How does a protein grip a patch that is almost all positive charge? The target here is a LuxR-family regulatory protein from Niabella, possibly just one domain of it. The site is mostly helical and crowded with basic side chains: K89, R92, K93, R97, K98 and R102. Scattered among them are one acid (D86), a few polar residues (N74, T90, N94, S103) and two greasy ones (M96, L104). A binder needs acids for the charges, but it must also place them well and fill the space between them.

The target's sequence: MQTQSQWKVERLSEECILRVTMDISVDDIAALLVNDKSKIDLAKEMIRVRQPLFDALSVREKEILRLVIQPLSNKQVAGALNIALDTVKTHRKNLMRKLSCRSLKELMEYRVFYDG

The binder is an antibody Fv. H: marks its heavy chain and L: its light chain; residues without a prefix belong to the target. Numbers simply count along each chain shown, so they are not standard antibody numbers.

The starting design, heavy chain then light: VH: EVQLQESGPSLVKPSQTLSLTCSVTGDSITLGFWSWIRKFPGNKLEYMGYIDDEGDTDYHPSLKSRISITRDTSKNQYYLQLNSVTTEDTATYYCARDWLDYWGQGTSVTVSS VL: DIVLTQSPATLSVTPGDSVSLSCRASQSVSNYLHWYQQKSHESPRLLIKYASTLESGIPSRFSGSGSGTDFTLSINSVETEDFGMYFCQQDGSSPWTFGGGTKLEIK

The two are predicted to dock like this:
């Protein structure tokens, strides 16, 4: 949705309820609904594709990933696991490959598979 | 369309520094990791090193004392610098993406007096 | 460093023949072994990743097998466009290394 919608947000008194009011055309409403559905469908597909990749990780690999996506720096992960910094870099690179990620931001999307 | 293109001098004198540029289009060098590989006469390939999404580098141990890989994210370019070259550094130099799924065309570099 | 030894160094065949190219690692690389093709005046092209997974767009006559230290690239019914150099590459241990290559040439 990119329309420059005229937003109004007001806090309704004692219930801590926010009212969001916007003036949009019928065509803008249709575009908004399609855009939100497309984002939901993309998120569902990403979870579907990623679940098997996550499930295939060992307990050790899941432990390392959990620290990496906090996020902790490579140095902080090295300290937490009492391992060399270069070993952490190798683990991170291998995890990115196994999980088909090209950035820390994408790795962090695996948080959804941890309880919390 | 992802494309990588190497550029730099084709002739470098011994003891000088070899400097090469990889220009990337169709992808961002802030994602994944970006490598340099060279092919010697006789078809021997050597993986030289990479720069990753956070700007961290890793180098082949035999080159570590004289190699540097850097990047300029505003130009979407990354660079190879190899110091103190000898005739044994004569090779075709390639840049490549990630797990080596996209390669540049390669640039031939001769180190000669 | 993990040394990848490819054999034979040269393989001369007639189109239509089926061939196997060998790559042996000096220590286990698990399934982190990949195969590349390089034709004259071209850049390397990824054929097989993770020992046996065919890269998208690569003809099904190419296949890979093996794990640990012994790997094979097979080409079922070689075609004229298949002649060139074939390299194995490992990234299971740093530094990443390439094999010395096998030249596939017309008999």
């Amino acid at each position: 949705m990119q329309t420059q919608s005229q937003w109004k947000v007001e806090r309704l008194s004692e219930e801590c309820i926010l009212r969001v009011t916007m003036d949009i055309s019928v065509d803008d409403i249709a575009a908004l609904l399609v855009n939100d559905k497309s984002k939901i469908d993309l998120a569902k597909e990403m979870i579907r594709v990623r679940q098997p990749l996550f499930d295939a990780l060992s307990v050790r690999e899941k432990e390392i990933l959990r620290l990496v996506i906090q996020p902790l720096s490579n140095k902080q992960v090295a300290g937490a696991l009492n391992i060399a910094l270069d070993t952490v870099k190798t683990h991170r690179k291998n995890l990115m490959r196994k999980l088909s990620c090209r950035s820390l931001k994408e790795l962090m999307e695996y948080r959804v598979f941890y309880d919390g | 369309e992802v494309q990588l293109q190497e550029s730099g001098p084709s002739l470098v004198k011994p003891s000088q520094t070899l400097s090469l540029t990889c220009s990337v289009t169709g992808d961002s060098i802030t994602l994944g990791f970006w490598s340099w590989i060279r092919k010697f006469p006789g078809n021997k390939l050597e993986y030289m090193g990479y720069i990753d999404d956070e700007g961290d580098t890793d180098y082949h141990p035999s080159l570590k004392s004289r190699i540097s890989i850097t990047r300029d994210t505003s130009k979407n370019q990354y660079y190879l610098q190899l110091n103190s070259v000898t005739t044994e550094d004569t090779a075709t130099y390639y840049c490549a993406r990630d797990w080596l799924d996209y390669w540049g065309q390669g640039t031939s570099v001769t180190v000669s007096s | 460093d993990i040394v990848l030894t490819q054999s034979p160094a040269t393989l001369s065949v007639t189109p239509g023949d089926s061939v196997s190219l060998s790559c042996r690692a000096s220590q286990s690389v698990s399934n982190y072994l990949h195969w590349y093709q390089q034709k004259s005046h071209e850049s390397p092209r990824l054929l097989i990743k993770y020992a046996s997974t065919l890269e998208s767009g690569i003809p099904s006559r190419f296949s890979g097998s093996g794990s640990g230290t012994d790997f094979t690239l097979s080409i079922n019914s070689v075609e004229t466009e298949d002649f060139g150099m074939y390299f194995c590459q490992q990234d299971g241990s740093s530094p990443w290394t390439f094999g010395g290559g096998t030249k596939l040439e017309i008999k």

Its modelled interface already leans on acids. H:D27 and H:D98 form salt bridges with R102, H:D53 and H:E54 with R92, and L:D91 with R97. Aromatic residues such as H:F33, H:Y50 and L:W96 lie against K93. Everything that follows, structures and outcomes alike, comes from computation; no effect described here has been checked at the bench.

Step 1 is in CDR-H3. True or false: compared with the current lead, which is still the starting design, the mutation H:D98Y changes binding to the target very little?

Result: False; binding is predicted to deteriorate sharply, so the lead stays as it is. In the lead, H:D98 forms a salt bridge with R102. Tyrosine has no negative charge to offer in return, which probably matters beside so many basic residues. The model doesn't settle on a trustworthy placement for the variant, so its new contacts can't be read.

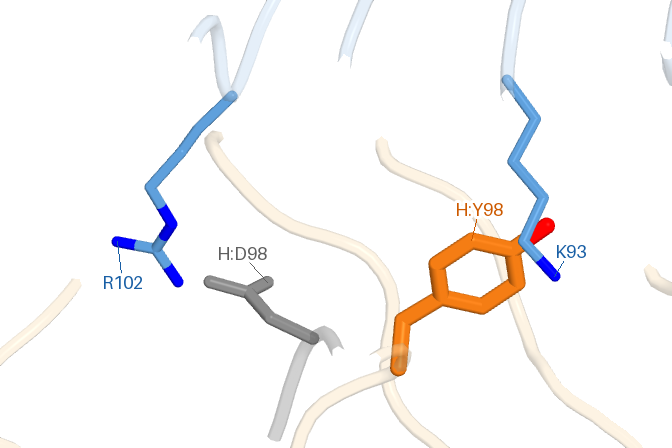
Close-up of H:D98Y laid onto the earlier design's pose, with target residues K93 and R102; the old side chain is gray, the new one orange and the target blue. These views use one predicted model apiece and draw its polar contacts as dashes; the description keeps to bonds found in a majority of the models.

Step 2 moves to CDR-H2. What would you expect H:T57R to do to the strength of binding, if anything?

Result: Probably nothing; the prediction is about level, and the lead is kept. H:T57 only grazes K89, and the arginine that replaces it makes no lasting contact with the target. A positive side chain has little to gain next to a lysine, which may be why the extra length brings no benefit.

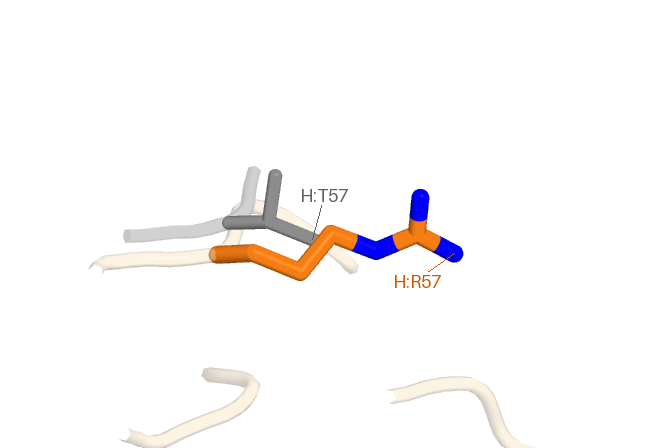
Close-up of H:T57R, with no target residue close enough to be drawn.

Step 3 turns to CDR-L1. Rank the mutation L:Y32E against the current lead: which binds the target more strongly?

Result: The variant appears stronger, by a large predicted margin, and it becomes the current lead. L:Y32 lies against K98, whereas L:E32 touches N94 and K98 only lightly. Elsewhere, H:D52 gains a salt bridge with R92, H:D56 a hydrogen bond to N74 and H:K64 a salt bridge with D86, while H:E54 loses its bridge to R92. An acid suits this basic neighborhood, but the glutamate's own contacts are too slight to explain so large a gain; the rearranged heavy chain may account for part of it.

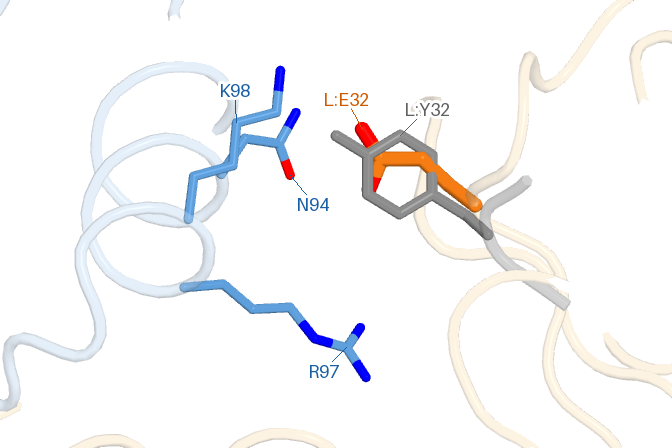
Close-up of L:Y32E with target residues N94, R97 and K98.

Step 4 returns to CDR-H2. Does H:D56Q damage the interface between this binder and the target?

Result: Yes, binding likely suffers, and the lead is unchanged. H:D56 hydrogen-bonds to N74; H:Q56 has no steady contact with the target. H:D58 picks up a salt bridge with K89, but H:K64 loses the one with D86. Glutamine is polar like aspartate but uncharged, and that lost charge may be part of the cost.

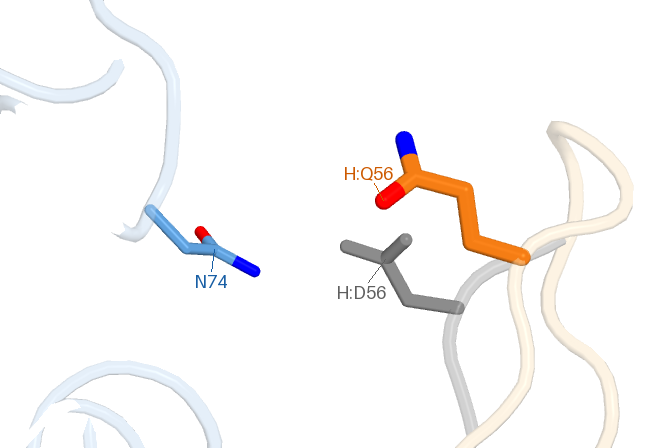
Close-up of H:D56Q with target residue N74.

Step 5 tests the same position. Judge H:D56Y: does binding to the target drop?

Result: Yes, it is predicted to drop, so H:D56 remains in the lead. The hydrogen bond to N74 disappears, and the tyrosine merely brushes that residue. The added aromatic bulk apparently doesn't make up for the missing acid.

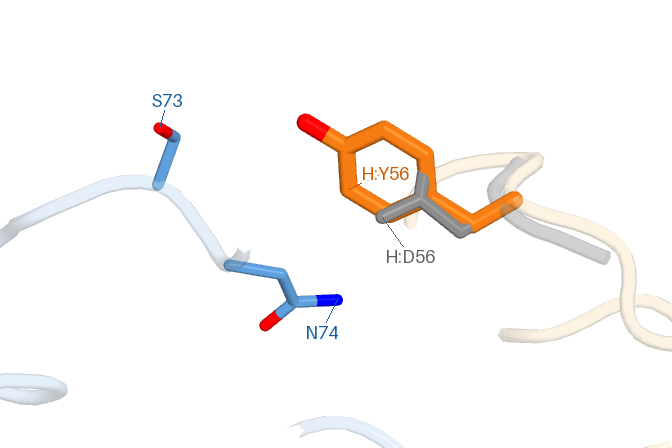
Close-up of H:D56Y with target residues S73 and N74.

Step 6 asks about a greasy side chain there. Should you expect H:D56L to boost binding?

Result: No, expect a decline; the lead holds. Leucine can't form the hydrogen bond to N74 and finds no steady contact of its own. H:D58 again gains a salt bridge with K89, while the backbone hydrogen bond from H:T57 to K89 is lost. With glutamine, tyrosine and leucine all predicted worse, the likeliest common thread is the loss of aspartate's charge and its bond to N74.

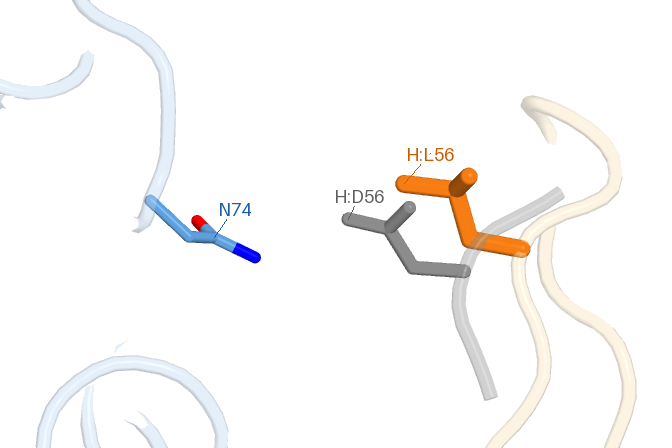
Close-up of H:D56L with target residue N74.

Step 7 is two residues along, still in CDR-H2. True or false: H:D58Y leaves binding much as it is in the current lead?

Result: False; binding is predicted to improve, and the variant becomes the current lead. H:D58 lies against K89 but also sits near D86, an acid facing an acid. H:Y58 packs on D86 instead. Removing that repulsion while adding a broad aromatic surface is a reasonable explanation.

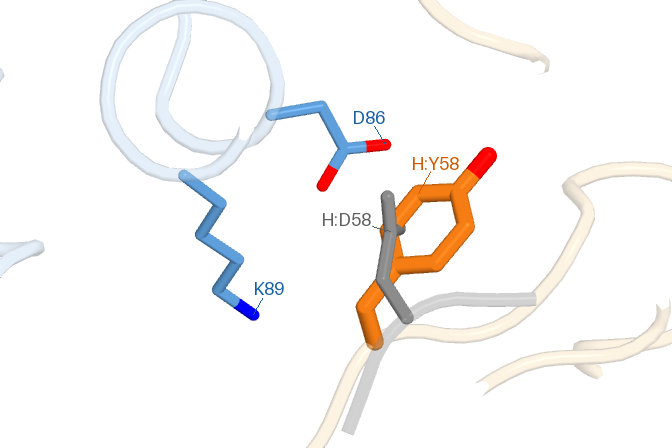
Close-up of H:D58Y with target residues D86 and K89.

Step 8 is in CDR-L3. What do you expect L:W96Y to do to the strength of binding?

Result: Probably strengthen it, and the lead now carries this mutation too. Both side chains hydrogen-bond to T90 and pack on it, but the tryptophan also packs on K93 and the tyrosine doesn't. Around them, H:Y50 gains a hydrogen bond to the backbone of K89, and H:D98 trades its salt bridge with R102 for one with R97. H:W99 stops packing on K93, and L:H34 loses its hydrogen bond to R97. These mixed changes don't clearly explain the gain, though a smaller side chain may let its neighbors settle better.

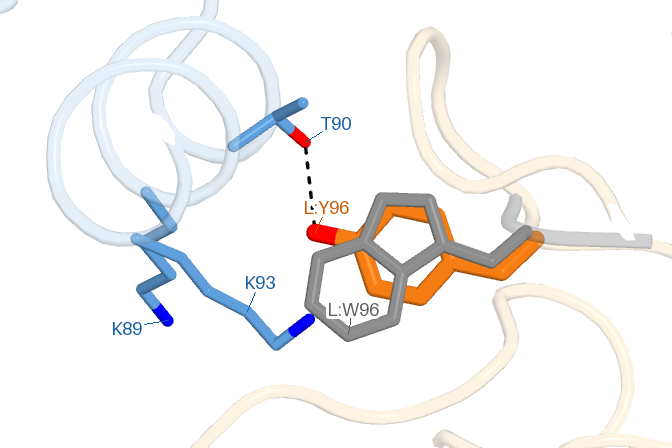
Close-up of L:W96Y with target residues K89, T90 and K93.

Step 9 revisits a CDR-H2 residue. Rank H:T57V against the current lead: which binds more strongly?

Result: Neither; they look equivalent in the prediction, and the lead stays. In both, the backbone of residue 57 hydrogen-bonds to K89. Because that bond doesn't come from the side chain, exchanging threonine for the similarly sized valine plausibly costs nothing.

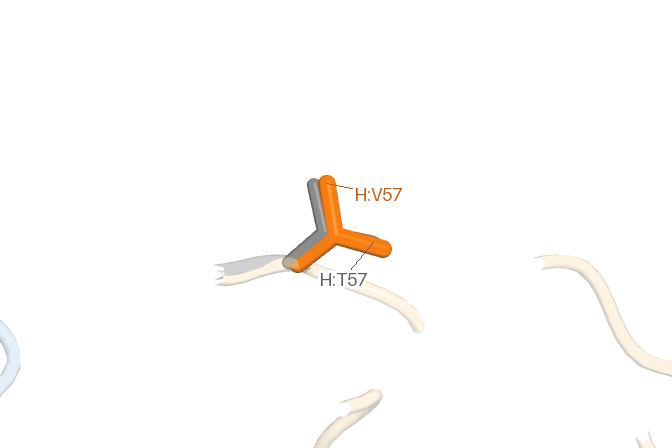
Close-up of H:T57V, with no target residue close enough to be drawn.

Step 10 reverses a charge in CDR-H2. Does H:E54R harm the interface?

Result: No, binding likely holds, at about the same level, and the lead is retained. H:E54 packs on L104. H:R54 keeps that packing, adds a hydrogen bond to N74 and lies against R92, although the two arginines carry like charges. On the light chain, L:H34 gains a hydrogen bond to R97 and L:Y50 packs on K98. The new contacts may simply offset the repulsion.

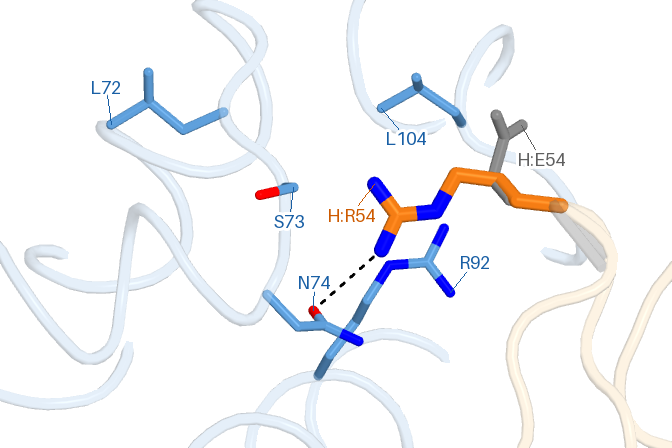
Close-up of H:E54R with target residues L72, S73, N74, R92 and L104.

Step 11 goes back to CDR-L3. Judge L:Y96D: does binding drop?

Result: No, it is predicted to hold steady, and the lead stays put. The tyrosine's hydrogen bond to T90 and its packing there give way to a salt bridge between L:D96 and K93. However, L:D91 loses its own bridge to K93. H:D98 swaps R97 for R102, and H:W99 gains packing on K93 and a hydrogen bond to its backbone. The new acid seems partly to replace an existing one rather than add to it.

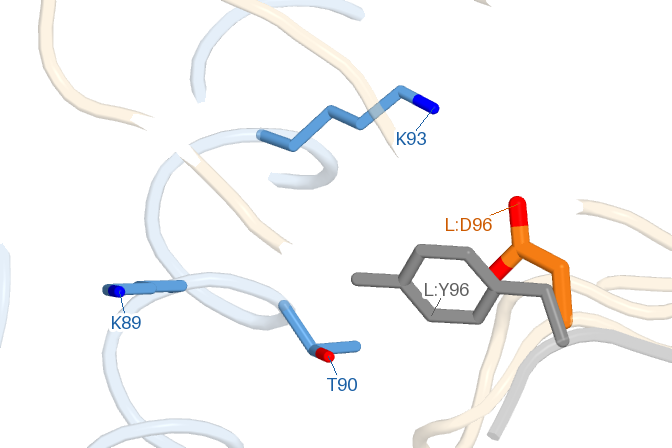
Close-up of L:Y96D with target residues K89, T90 and K93.

Step 12 is in CDR-H3. Should you expect H:R97L to boost binding?

Result: No, expect no real change; the lead keeps its arginine. H:R97 sits near R102, positive beside positive. H:L97 removes that clash of charge but only skims R102, while L:Y50 gains packing on K98. The repulsion in the lead is apparently mild enough that relieving it brings little.

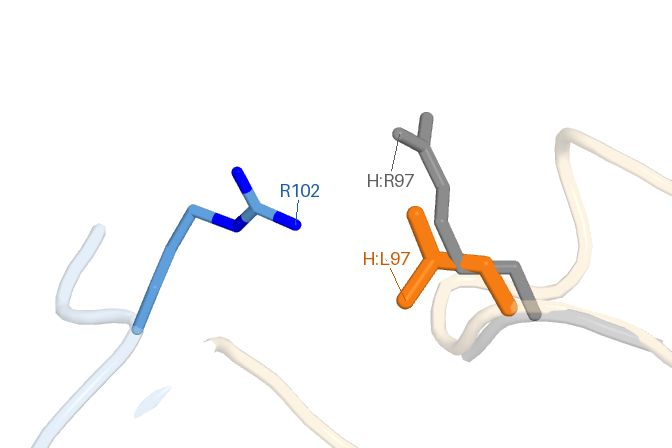
Close-up of H:R97L with target residue R102.

Step 13 is at the CDR-L3 position once more. True or false: L:Y96T makes very little difference to binding?

Result: True, according to the prediction, and the lead is unchanged. L:T96 has no steady contact with the target, so the bond to T90 and the packing on it both go. H:D98 shifts its bridge from R97 to R102, H:W99 packs on K93 and L:H34 hydrogen-bonds to R97, while H:L31 and H:Y50 lose hydrogen bonds to R102 and K89. Gains and losses seem to balance.

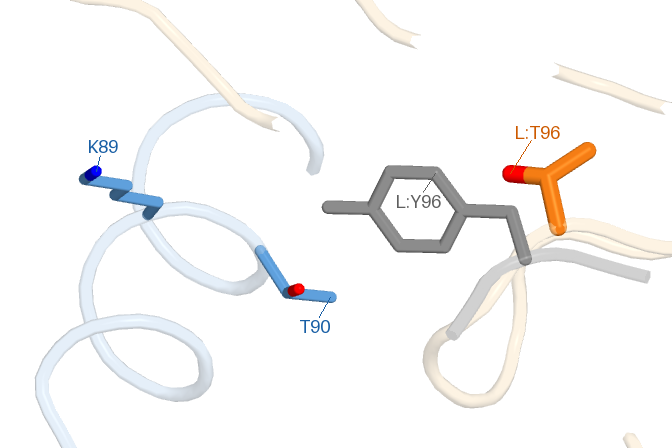
Close-up of L:Y96T with target residues K89 and T90.

Step 14 is again in CDR-H2. What would H:Y58N do to the strength of binding?

Result: Probably weaken it, so H:Y58 stays in the lead. The tyrosine packs on D86; the asparagine packs on K89 instead. L:Y96 gains packing on K93 but loses its hydrogen bond to T90. Asparagine is uncharged too, so avoiding repulsion from D86 is probably not enough: the aromatic bulk seems to count.

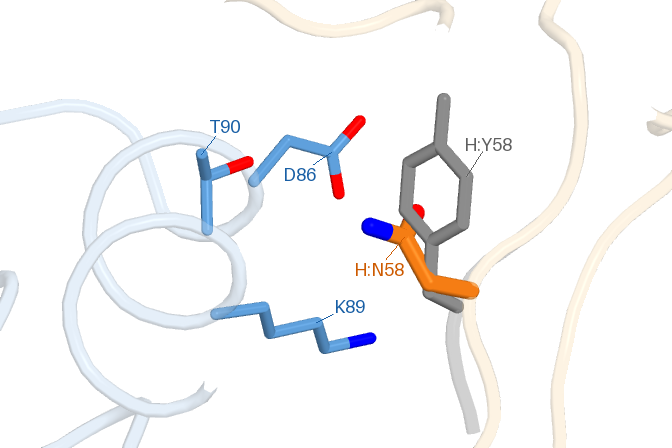
Close-up of H:Y58N with target residues D86, K89 and T90.

Step 15 lengthens an acid in CDR-H3. Rank H:D98E against the current lead: which binds more strongly?

Result: Neither; they are predicted to be about equal, and the lead keeps aspartate. H:D98 bridges K93 and R97, while H:E98 reaches R102 instead. L:E32 gains a salt bridge with R97, and L:Y50 a hydrogen bond to it. The negative charge survives and finds another basic partner, which likely explains the tie.

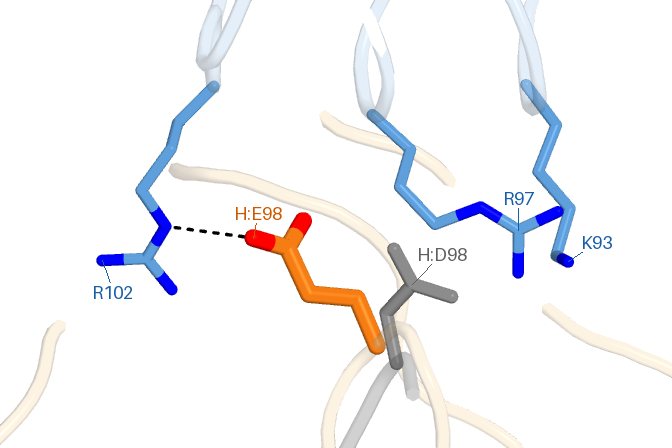
Close-up of H:D98E with target residues K93, R97 and R102.

The best design overall is therefore the start plus L:Y32E, H:D58Y and L:W96Y, predicted to bind far better than the start: VH: EVQLQESGPSLVKPSQTLSLTCSVTGDSITLGFWSWIRKFPGNKLEYMGYIDDEGDTYYHPSLKSRISITRDTSKNQYYLQLNSVTTEDTATYYCARDWLDYWGQGTSVTVSS VL: DIVLTQSPATLSVTPGDSVSLSCRASQSVSNELHWYQQKSHESPRLLIKYASTLESGIPSRFSGSGSGTDFTLSINSVETEDFGMYFCQQDGSSPYTFGGGTKLEIK

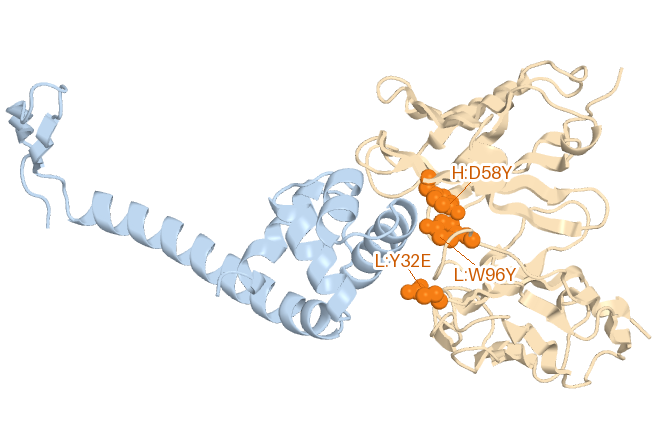
The whole final complex, with the target pale blue, the binder pale orange and the side chains that differ from the start shown as orange spheres.

So what does this target want from a binder? The predictions favor well-placed acids against its basic helices. At H:98, aspartate and glutamate look interchangeable, while tyrosine fares far worse. At H:56, aspartate beats all three uncharged replacements. H:D27, H:D52, H:D53 and L:D91 also form salt bridges in the final model, though none of them was varied. Glutamate at L:32 brings the largest gain, for reasons its own contacts leave partly open.

Charge is not the whole answer. Beside D86, the predictions favor a tyrosine at H:58 over either aspartate or asparagine. At L:96, tyrosine improves on tryptophan, but aspartate and threonine do about as well as tyrosine, so the position seems to tolerate variety. H:54, H:57 and H:97 are also forgiving of the changes tried. The things to avoid are giving up the acids at H:56 and H:98, and placing an acid against D86.